User: The target is a bacterial carrier domain-containing protein.

Target sequence: MDAPELDSYIRRKFAEHAEVPEDELFQSGVTLADVVGRSPRMTNSIDLMESFARTANSLRKDHGIRVRLPALPLDTPLTEVVALFLAECERQQPGAVA

Starting nanobody, numbered sequentially along its chain: QVQLVESGGGLAKPGGSLRLSCVATGTTSIIVLMGWYRQAPGKDRELVAEIAWTREIKYADSVKGRFTISRDDAKNAVYLQMSDLKSEDTAVYYCNILNIDLDSEGGPRENYWGQGTRVTVSS

Here is the predicted structure of the unmutated complex.
């Protein structure tokens, strides 16, 4: 799976787990705090991490990739978190250059 | 099995300092919240400080400005730097974590407590 396909997969799965349309989530300037405010499922940052954990679980089940995120401030752009997911996916694929 | 190993408690004089440490082992889950609670004799357990994976921090009003919480995600560790200690800080301090199990469908939330470490502040 190439990088554009992984990026699309991560975005789609996170939107699915957060129950927010993908096009609302991945607008310029949307932060983690904004995601919590937009999701009908979320009331706090723990619910936010649950959606990322479910996305990570989807990656593990579907592609054998284990992703672990560092602690990140609520003002972090959502696209930056997706980039961190993608970077971890690329590090773990067979034949990846470190 | 998840285990929390606390250290750093002991005896201090008023105005002194202690640093509590707690290391979580036996989990591959995401730790979404790490914190310290305390319980003095005859009182309910109360929150002292907590830090989320988003770096949001909450302190009890009684320790604000004197205590600092931090976390090290590489070690799954949480620390409490206690400064300007007062007799009112005397309690058993408990480490607490909330994690999400990545290996289970739905990622159930799991809450774990340490055994406690005693802090005594006396003249």
């Amino acid at each position: 799976m190439d990088a554009p396909e992984l990026d699309s997969y991560i975005r789609r799965k996170f939107a699915e787990h957060a129950e927010v349309p993908e096009d609302e989530l991945f607008q310029s300037g949307v932060t983690l705090a904004d995601v919590v405010g937009r999701s009908p499922r979320m009331t706090n940052s723990i619910d936010l991490m649950e959606s990322f954990a479910r996305t990570a679980n989807s990656l593990r089940k579907d592609h054998g990739i284990r992703v672990r995120l560092p602690a990140l401030p609520l003002d972090t752009p959502l696209t930056e978190v997706v980039a961190l997911f993608l970077a971890e996916c690329e590090r773990q694929q067979p034949g990846a250059v470190a | 099995q998840v285990q929390l190993v606390e250290s750093g408690g002991g005896l201090a004089k008023p105005g002194g300092s202690l640093r509590l440490s707690c290391v979580a082992t036996g989990t591959t889950s995401i730790i979404v919240l790490m914190g310290w609670y305390r319980q003095a004799p005859g009182k309910d357990r109360e929150l002292v400080a907590e830090i989320a994976w988003t770096r949001e921090i909450k302190y009890a009003d009684s320790v604000k400005g004197r205590f600092t919480i931090s976390r090290d995600d590489a070690k799954n560790a949480v620390y409490l730097q206690m400064s300007d200690l007062k007799s009112e800080d005397t309690a058993v301090y408990y480490c607490n974590i909330l994690n999400i199990d990545l290996d289970s469908e739905g990622g159930p939330r799991e809450n774990y407590w340490g055994q406690g470490t005693r802090v005594t502040v006396s003249s």

Expert: The structures and binding changes here are computed by a model that assesses predicted interfaces, and none is measured.

User: The first trial changes the binder's arginine 55 to isoleucine, in the CDR2 loop. The starting design has no reliable placement on the target, so Arg55's contacts are unknown. Is the edit predicted to be good or bad for binding?

Expert: Neither good nor bad. The variant cannot be placed reliably either, so no contacts explain the result. The starting design remains the baseline.

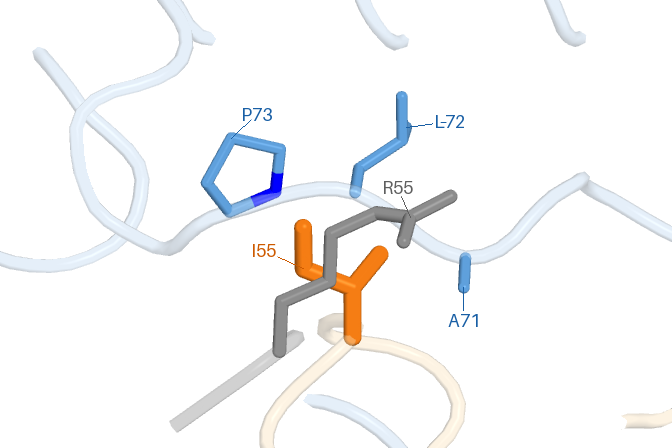
Arginine 55 to isoleucine, with the old side chain gray, the new one orange, and target residues Ala71, Leu72 and Pro73 blue. Here and below, any dashes link polar atoms that lie close in one sampled model; a bond that most other predictions lack is treated as absent in the text.

User: In CDR1, the binder's Val32 also has no known partners yet. Is the nanobody a worse binder than the baseline after valine 32 to tryptophan?

Expert: Yes, it is predicted to bind worse. The large ring may be hard to accommodate, but with the docking still uncertain, that is a guess.

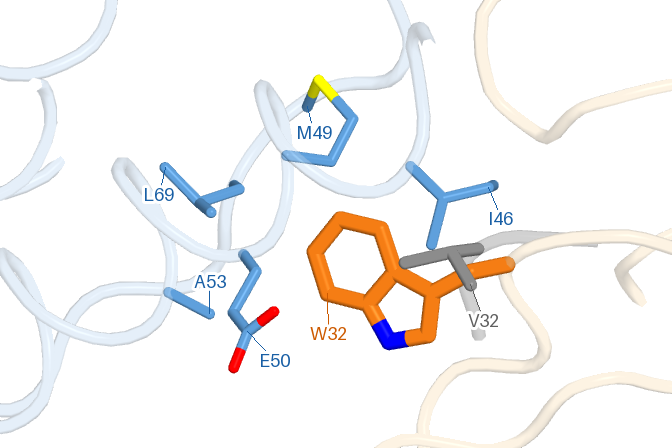
Valine 32 to tryptophan, with target residues Ile46, Met49, Glu50, Ala53 and Leu69.

User: Is glycine 106 to leucine, at a CDR3 position with no established contacts, likely to strengthen binding?

Expert: No, it is probably neutral. Adding a hydrophobic side chain here leaves the predicted complex unresolved.

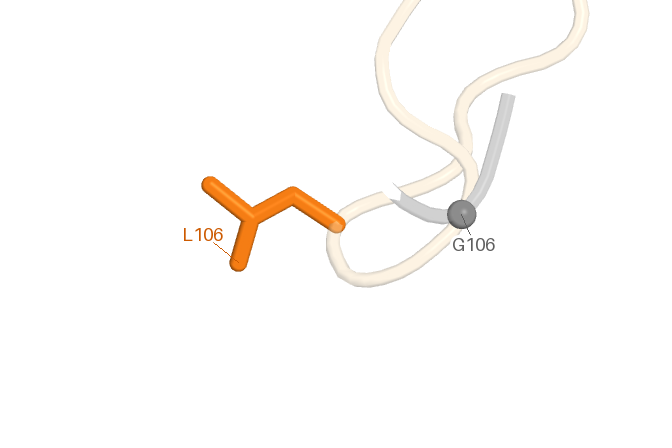
Glycine 106 to leucine, with the old binder laid onto the new pose and no target residue close enough to draw.

User: Glutamate 56 to lysine reverses a charge in CDR2, where the contacts are likewise unknown. Does this variant retain less affinity than the baseline?

Expert: Yes, it is predicted to retain less. It still has no dependable binding orientation, so the loss cannot be traced to a particular repulsion.

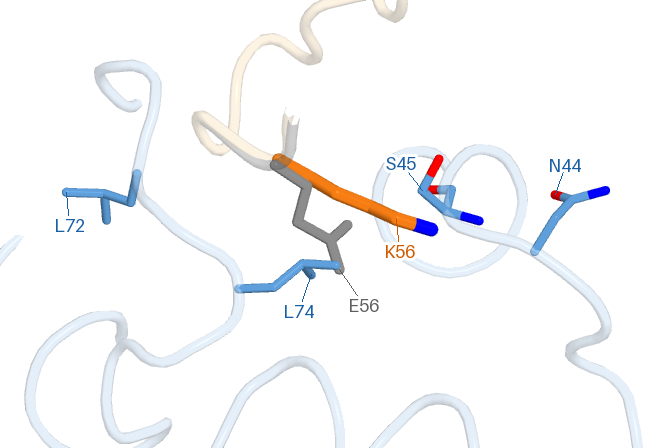
Glutamate 56 to lysine, with the old binder laid onto the new pose beside target residues Asn44, Ser45, Leu72 and Leu74.

User: Glutamate 56 to tyrosine puts an uncharged ring at the same binder position. Good or bad for binding?

Expert: Bad, by the prediction, and the placement stays uncertain. Since lysine and tyrosine both lose ground, glutamate's charge or shape may be useful here.

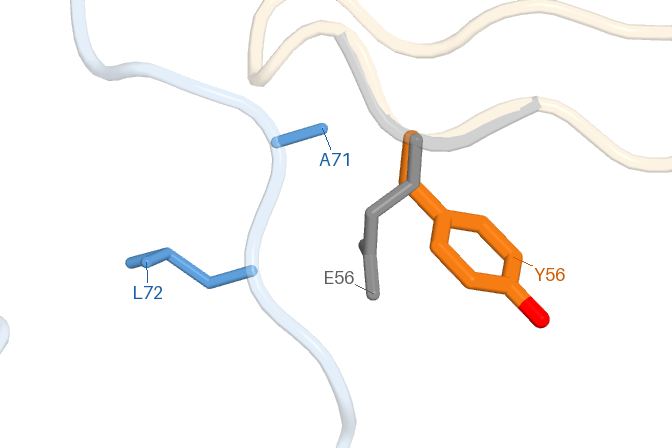
Glutamate 56 to tyrosine, with the old binder laid onto the new pose beside target residues Ala71 and Leu72.

User: Back in CDR3, Gly107 has no assignable contacts. Does the nanobody bind worse than the baseline after glycine 107 to valine?

Expert: No, it is predicted to bind better, and a well-defined complex appears. Val107 rests against Ala53, Arg54 and Asn57 on a target helix. Its branched side chain probably supplies packing that glycine cannot, and it may also stiffen the loop. This variant becomes the baseline.

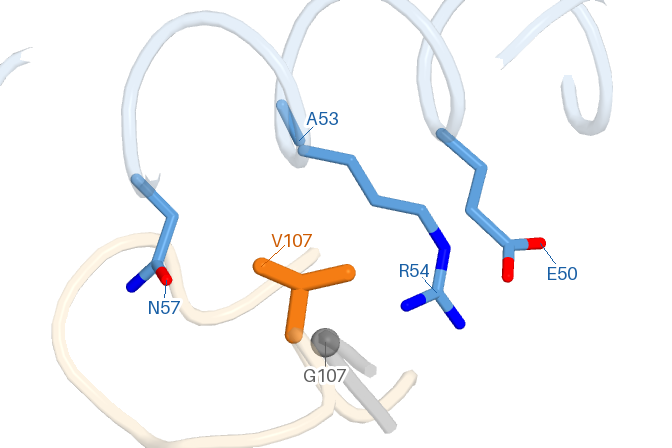
Glycine 107 to valine, with target residues Glu50, Ala53, Arg54 and Asn57.

User: In that complex, Leu33 of CDR1 only grazes the target's Ile46. Is leucine 33 to tyrosine likely to strengthen binding?

Expert: No, it is expected to weaken it greatly, and the binder loses its defined position. Such a light contact does not explain so large a loss. Perhaps leucine supports the binder's own loops in a way that tyrosine cannot.

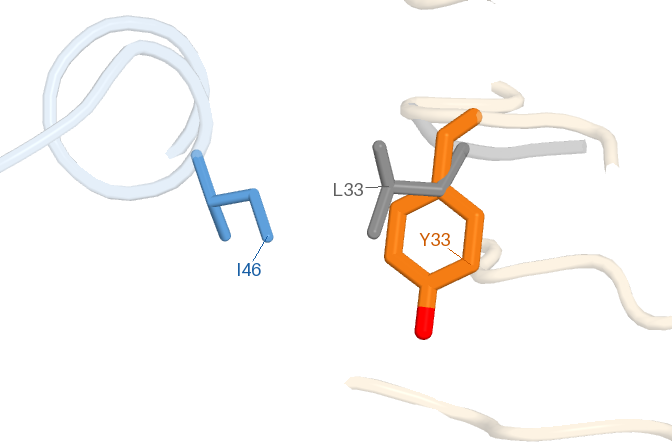
Leucine 33 to tyrosine, with target residue Ile46.

User: Ala52 in CDR2 just brushes the target's Ser45. Does the alanine 52 to valine variant retain less affinity than the baseline?

Expert: No, its predicted affinity is about the same. The binder's Thr54 gains a hydrogen bond to the target's Ser45, but Val52 still hardly reaches that serine. Valine seems too short to add useful packing, and the edit is not kept.

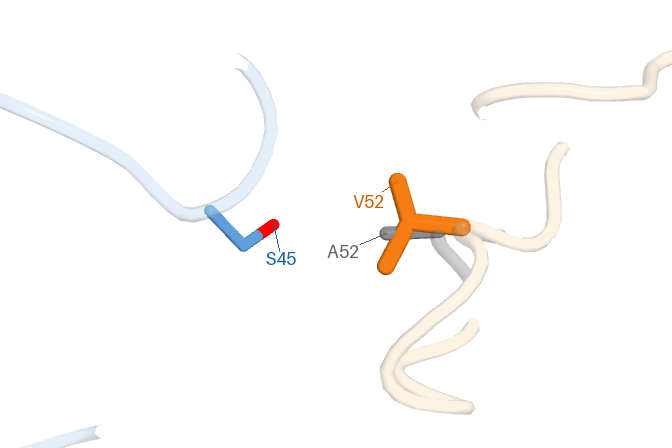
Alanine 52 to valine, with target residue Ser45.

User: Leu102 in CDR3 lies against the target's Ala53, and its backbone hydrogen-bonds to the target's Asn57. Is leucine 102 to isoleucine good or bad for binding?

Expert: Neither, as modelled. Ile102 keeps both contacts and adds the target's Ala56, while the binder's Arg109 loses its packing against the target's Ile46. The gain and loss may cancel, and the baseline stands.

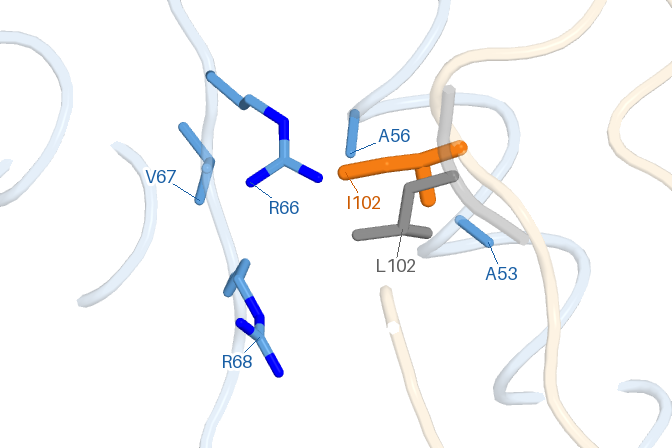
Leucine 102 to isoleucine, with target residues Ala53, Ala56, Arg66, Val67 and Arg68.

User: Ser104 in CDR3 makes only glancing contact with the target's Asn57. Is the binder worse after serine 104 to leucine?

Expert: No, it is predicted to bind about the same. Leucine also only skims Asn57, so its extra hydrophobic surface probably finds little to bury against. Serine stays.

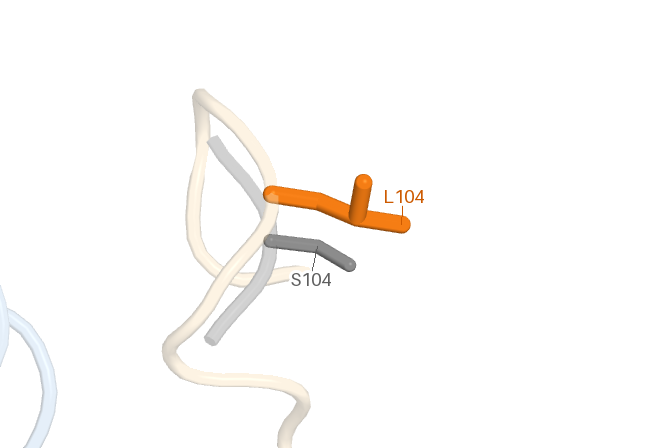
Serine 104 to leucine, with no target residue near enough to be shown.

User: Thr54 in CDR2 nestles against the target's Ser45 and Leu74. Is threonine 54 to tryptophan likely to strengthen binding?

Expert: No, predicted binding is far weaker, and the complex is no longer well defined. A space that suits threonine probably cannot hold tryptophan's double ring.

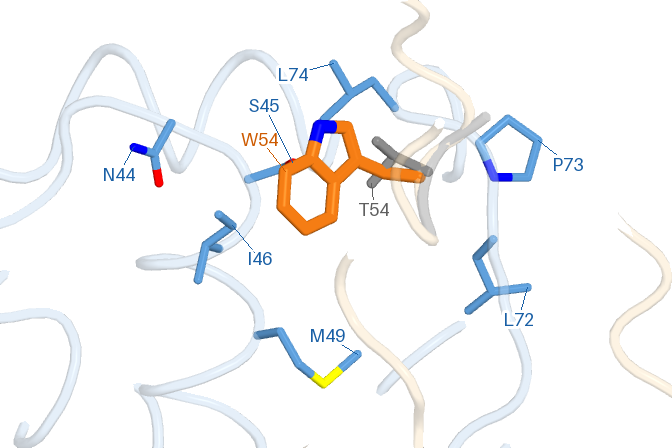
Threonine 54 to tryptophan, with the variant laid onto the earlier pose among target residues including Ser45, Ile46, Met49 and Leu74.

User: Threonine 54 to valine keeps nearly the same shape beside the target's Ser45 and Leu74. Does this variant retain less affinity than the baseline?

Expert: Yes, it is computed to retain less, and its placement becomes unreliable. Valine has a methyl where threonine has a hydroxyl, which suggests that the polar group matters as well as the size.

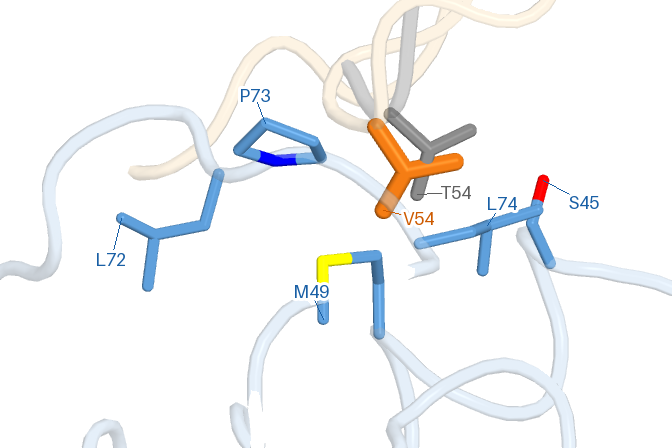
Threonine 54 to valine, with target residues Ser45, Met49, Leu72, Pro73 and Leu74.

User: Leucine 102 to arginine puts a charge on the CDR3 residue that meets the target's Ala53 and, through its backbone, Asn57. Good or bad for binding?

Expert: Neither good nor bad in the prediction. Arg102 keeps those contacts, reaches the target's Leu69 and hydrogen-bonds to the backbone of its Val67. It also sits near the target's Arg66, where repulsion between positive charges may offset the gains. Leucine stays.

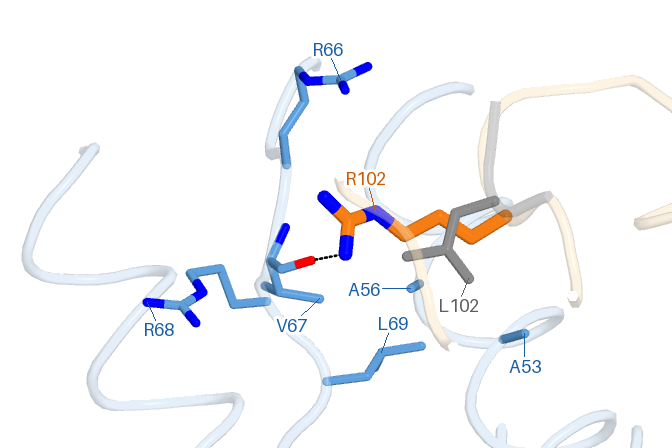
Leucine 102 to arginine, with target residues including Ala53, Arg66, Val67 and Leu69.

User: In the baseline, Val32 of CDR1 sits against the target's Ile46 and Met49. Is the nanobody a worse binder after valine 32 to phenylalanine?

Expert: Yes, it is predicted to bind far worse, with no trustworthy placement. Together with the earlier tryptophan result, this suggests that the hydrophobic patch has room for a compact side chain here but not an aromatic ring.

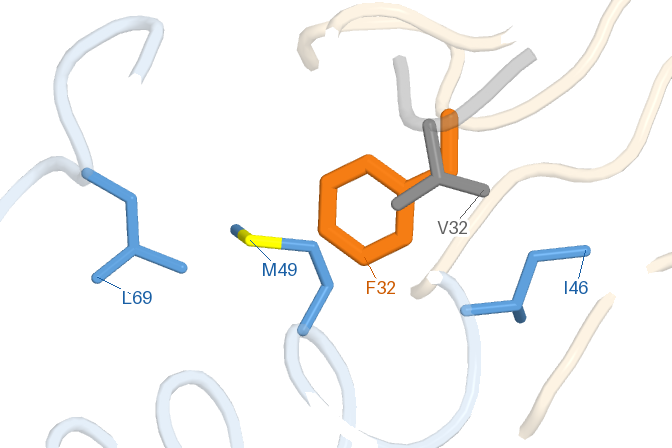
Valine 32 to phenylalanine, with target residues Ile46, Met49 and Leu69.

User: Nearby in CDR1, Ile30 also leans on the target's Met49. Is isoleucine 30 to threonine likely to strengthen binding?

Expert: Yes, and the predicted gain is large. Thr30 still contacts Met49, adds the target's Leu69 and Ala71, and hydrogen-bonds to the Leu69 backbone. Loops often leave backbone groups available for bonding, and a small side chain with a hydroxyl probably suits this one because it can bond and pack at once. The edit joins Val107 in the baseline.

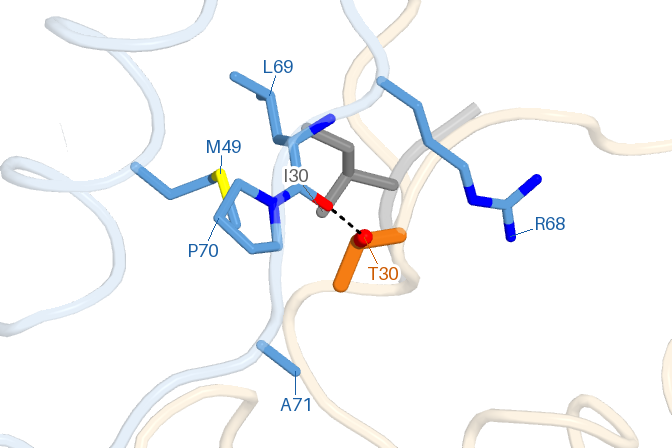
Isoleucine 30 to threonine, with target residues Met49, Arg68, Leu69, Pro70 and Ala71.

User: The binder's Thr54 now rests against the target's Leu74. Does the threonine 54 to alanine variant retain less affinity than this baseline?

Expert: Yes, far less in the prediction, and the docking becomes uncertain. Alanine lacks both the hydroxyl and the branch. With larger, smaller and similarly shaped replacements all losing, the site seems to need threonine's combination of size and polarity.

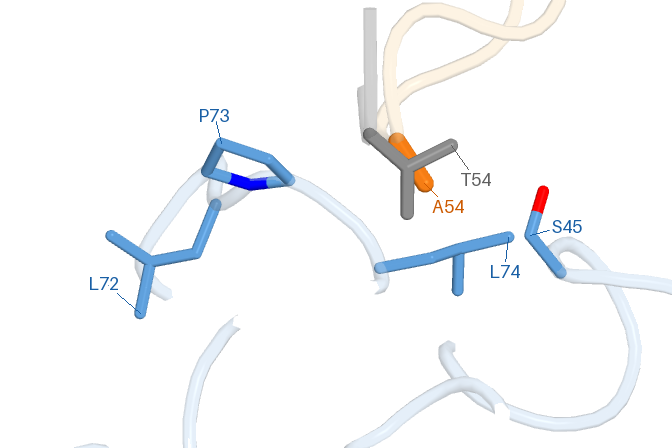
Threonine 54 to alanine, with target residues Ser45, Leu72, Pro73 and Leu74.

User: The binder's Ala52 still scarcely meets the target's Ser45. Is alanine 52 to phenylalanine good or bad for binding?

Expert: Good, according to the model. Phe52 lies against the target's Ile46, apparently spanning a gap that valine could not. Elsewhere, the binder's Thr30 loses its packing with the target's Leu69, and its Thr54 gains a hydrogen bond to the target's Ser45. That bond also appeared with valine, without benefit, so the ring is the likelier cause. The edit is carried into the baseline.

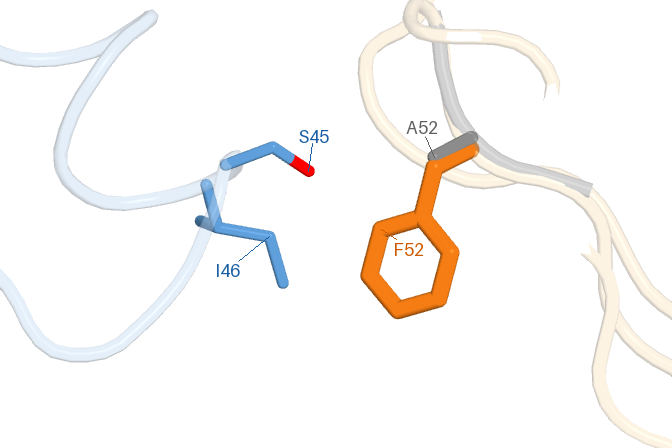
Alanine 52 to phenylalanine, with target residues Ser45 and Ile46.

User: Asp103 in CDR3 forms salt bridges with the target's Arg60, Arg66 and Arg68, and its backbone hydrogen-bonds to Arg60. Is the binder worse after aspartate 103 to tryptophan?

Expert: Yes, it is expected to bind worse. Trp103 lies against Arg60 and Arg66, but the salt bridges and backbone bond are gone. The binder's Leu102 gains contact with the target's Leu69, while its Thr54 loses the bond to the target's Ser45. Added packing probably cannot replace a negative charge among these arginines.

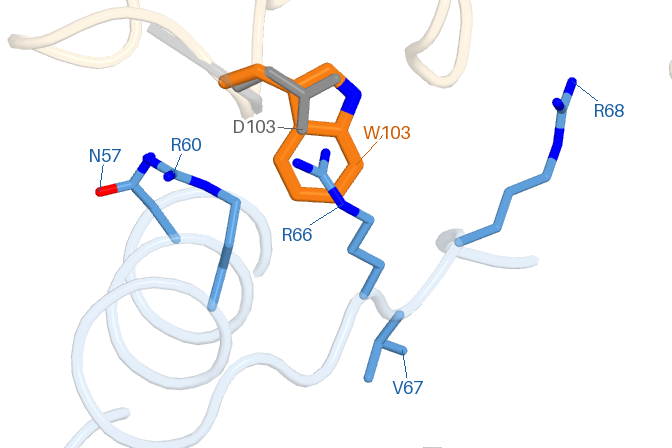
Aspartate 103 to tryptophan, with target residues Asn57, Arg60, Arg66, Val67 and Arg68.

User: Next door, the binder's Ser104 hydrogen-bonds through its backbone to the target's Asn57. Is serine 104 to aspartate likely to strengthen binding?

Expert: No, it is predicted to weaken it. Asp104 trades that bond for a salt bridge with the target's Arg60 and a backbone hydrogen bond to its Lys61. Meanwhile, the binder's Asp103 loses both its salt bridge and its backbone bond to Arg60. The new acid appears to take a partner from a better-placed neighbor, and serine stays.

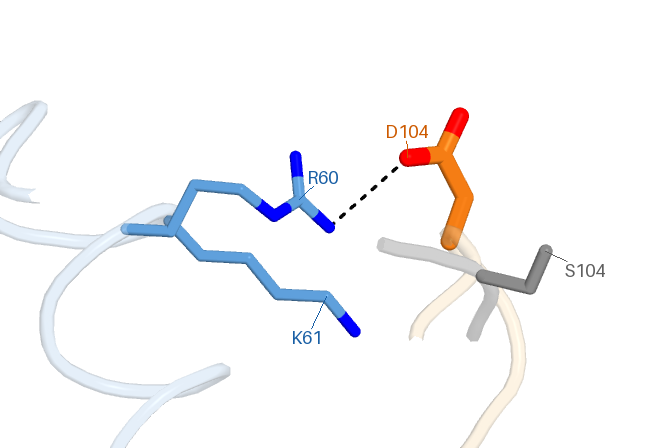
Serine 104 to aspartate, with target residues Arg60 and Lys61.

User: Which design comes out best overall?

Expert: The one combining glycine 107 to valine, isoleucine 30 to threonine and alanine 52 to phenylalanine. It is predicted to bind far better than the starting design, with a confidently modelled interface.

Final sequence: QVQLVESGGGLAKPGGSLRLSCVATGTTSTIVLMGWYRQAPGKDRELVAEIFWTREIKYADSVKGRFTISRDDAKNAVYLQMSDLKSEDTAVYYCNILNIDLDSEGVPRENYWGQGTRVTVSS

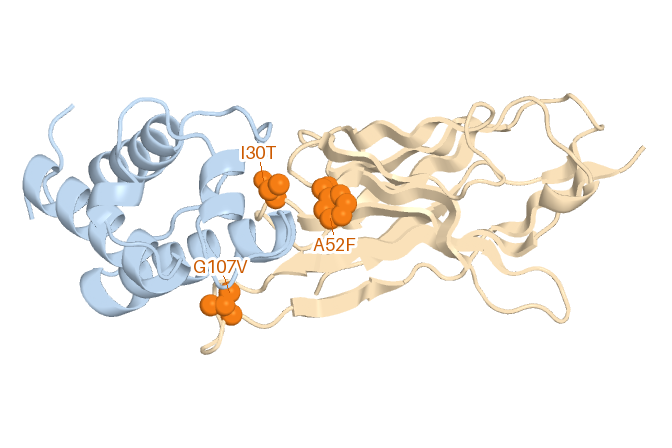
The whole final complex, with the target pale blue, the binder pale orange and the side chains that differ from the start as orange spheres.

User: What does this target want from a binder?

Expert: The predictions favor well-fitted hydrophobic cover over the target's helical Ile46 and Met49. The binder's compact Val32 touches both, Phe52 and Leu98 cover Ile46, and Ile100 meets Met49. Its Trp53, untested by any edit, spreads across the target's Ser45, Leu48, Met49, Phe52 and Ala71. Further along the helix, a small branched residue at binder position 107 suits the target's Ala53, Arg54 and Asn57.

Beside the target's loops, they favor small hydroxyl-bearing side chains. The binder's Thr30 bonds to the backbone of the target's Leu69, and its Thr54 bonds to the target's Ser45 while touching Leu74. The binder's Glu56 shares those two partners and also looks worth keeping.

They favor matched charges too, with the binder's Asp103 facing the target's Arg60, Arg66 and Arg68, and its Arg109 paired with the target's Asp47 and Glu50.

On the binder, the edits tried at 55, 102 and 106 make little predicted difference. The predictions argue against aromatic rings at 32 or 33, replacing Thr54, Glu56 or Asp103, and adding a competing acid at 104. They favor extra bulk where it appears to fill an open gap, as at 52 and 107.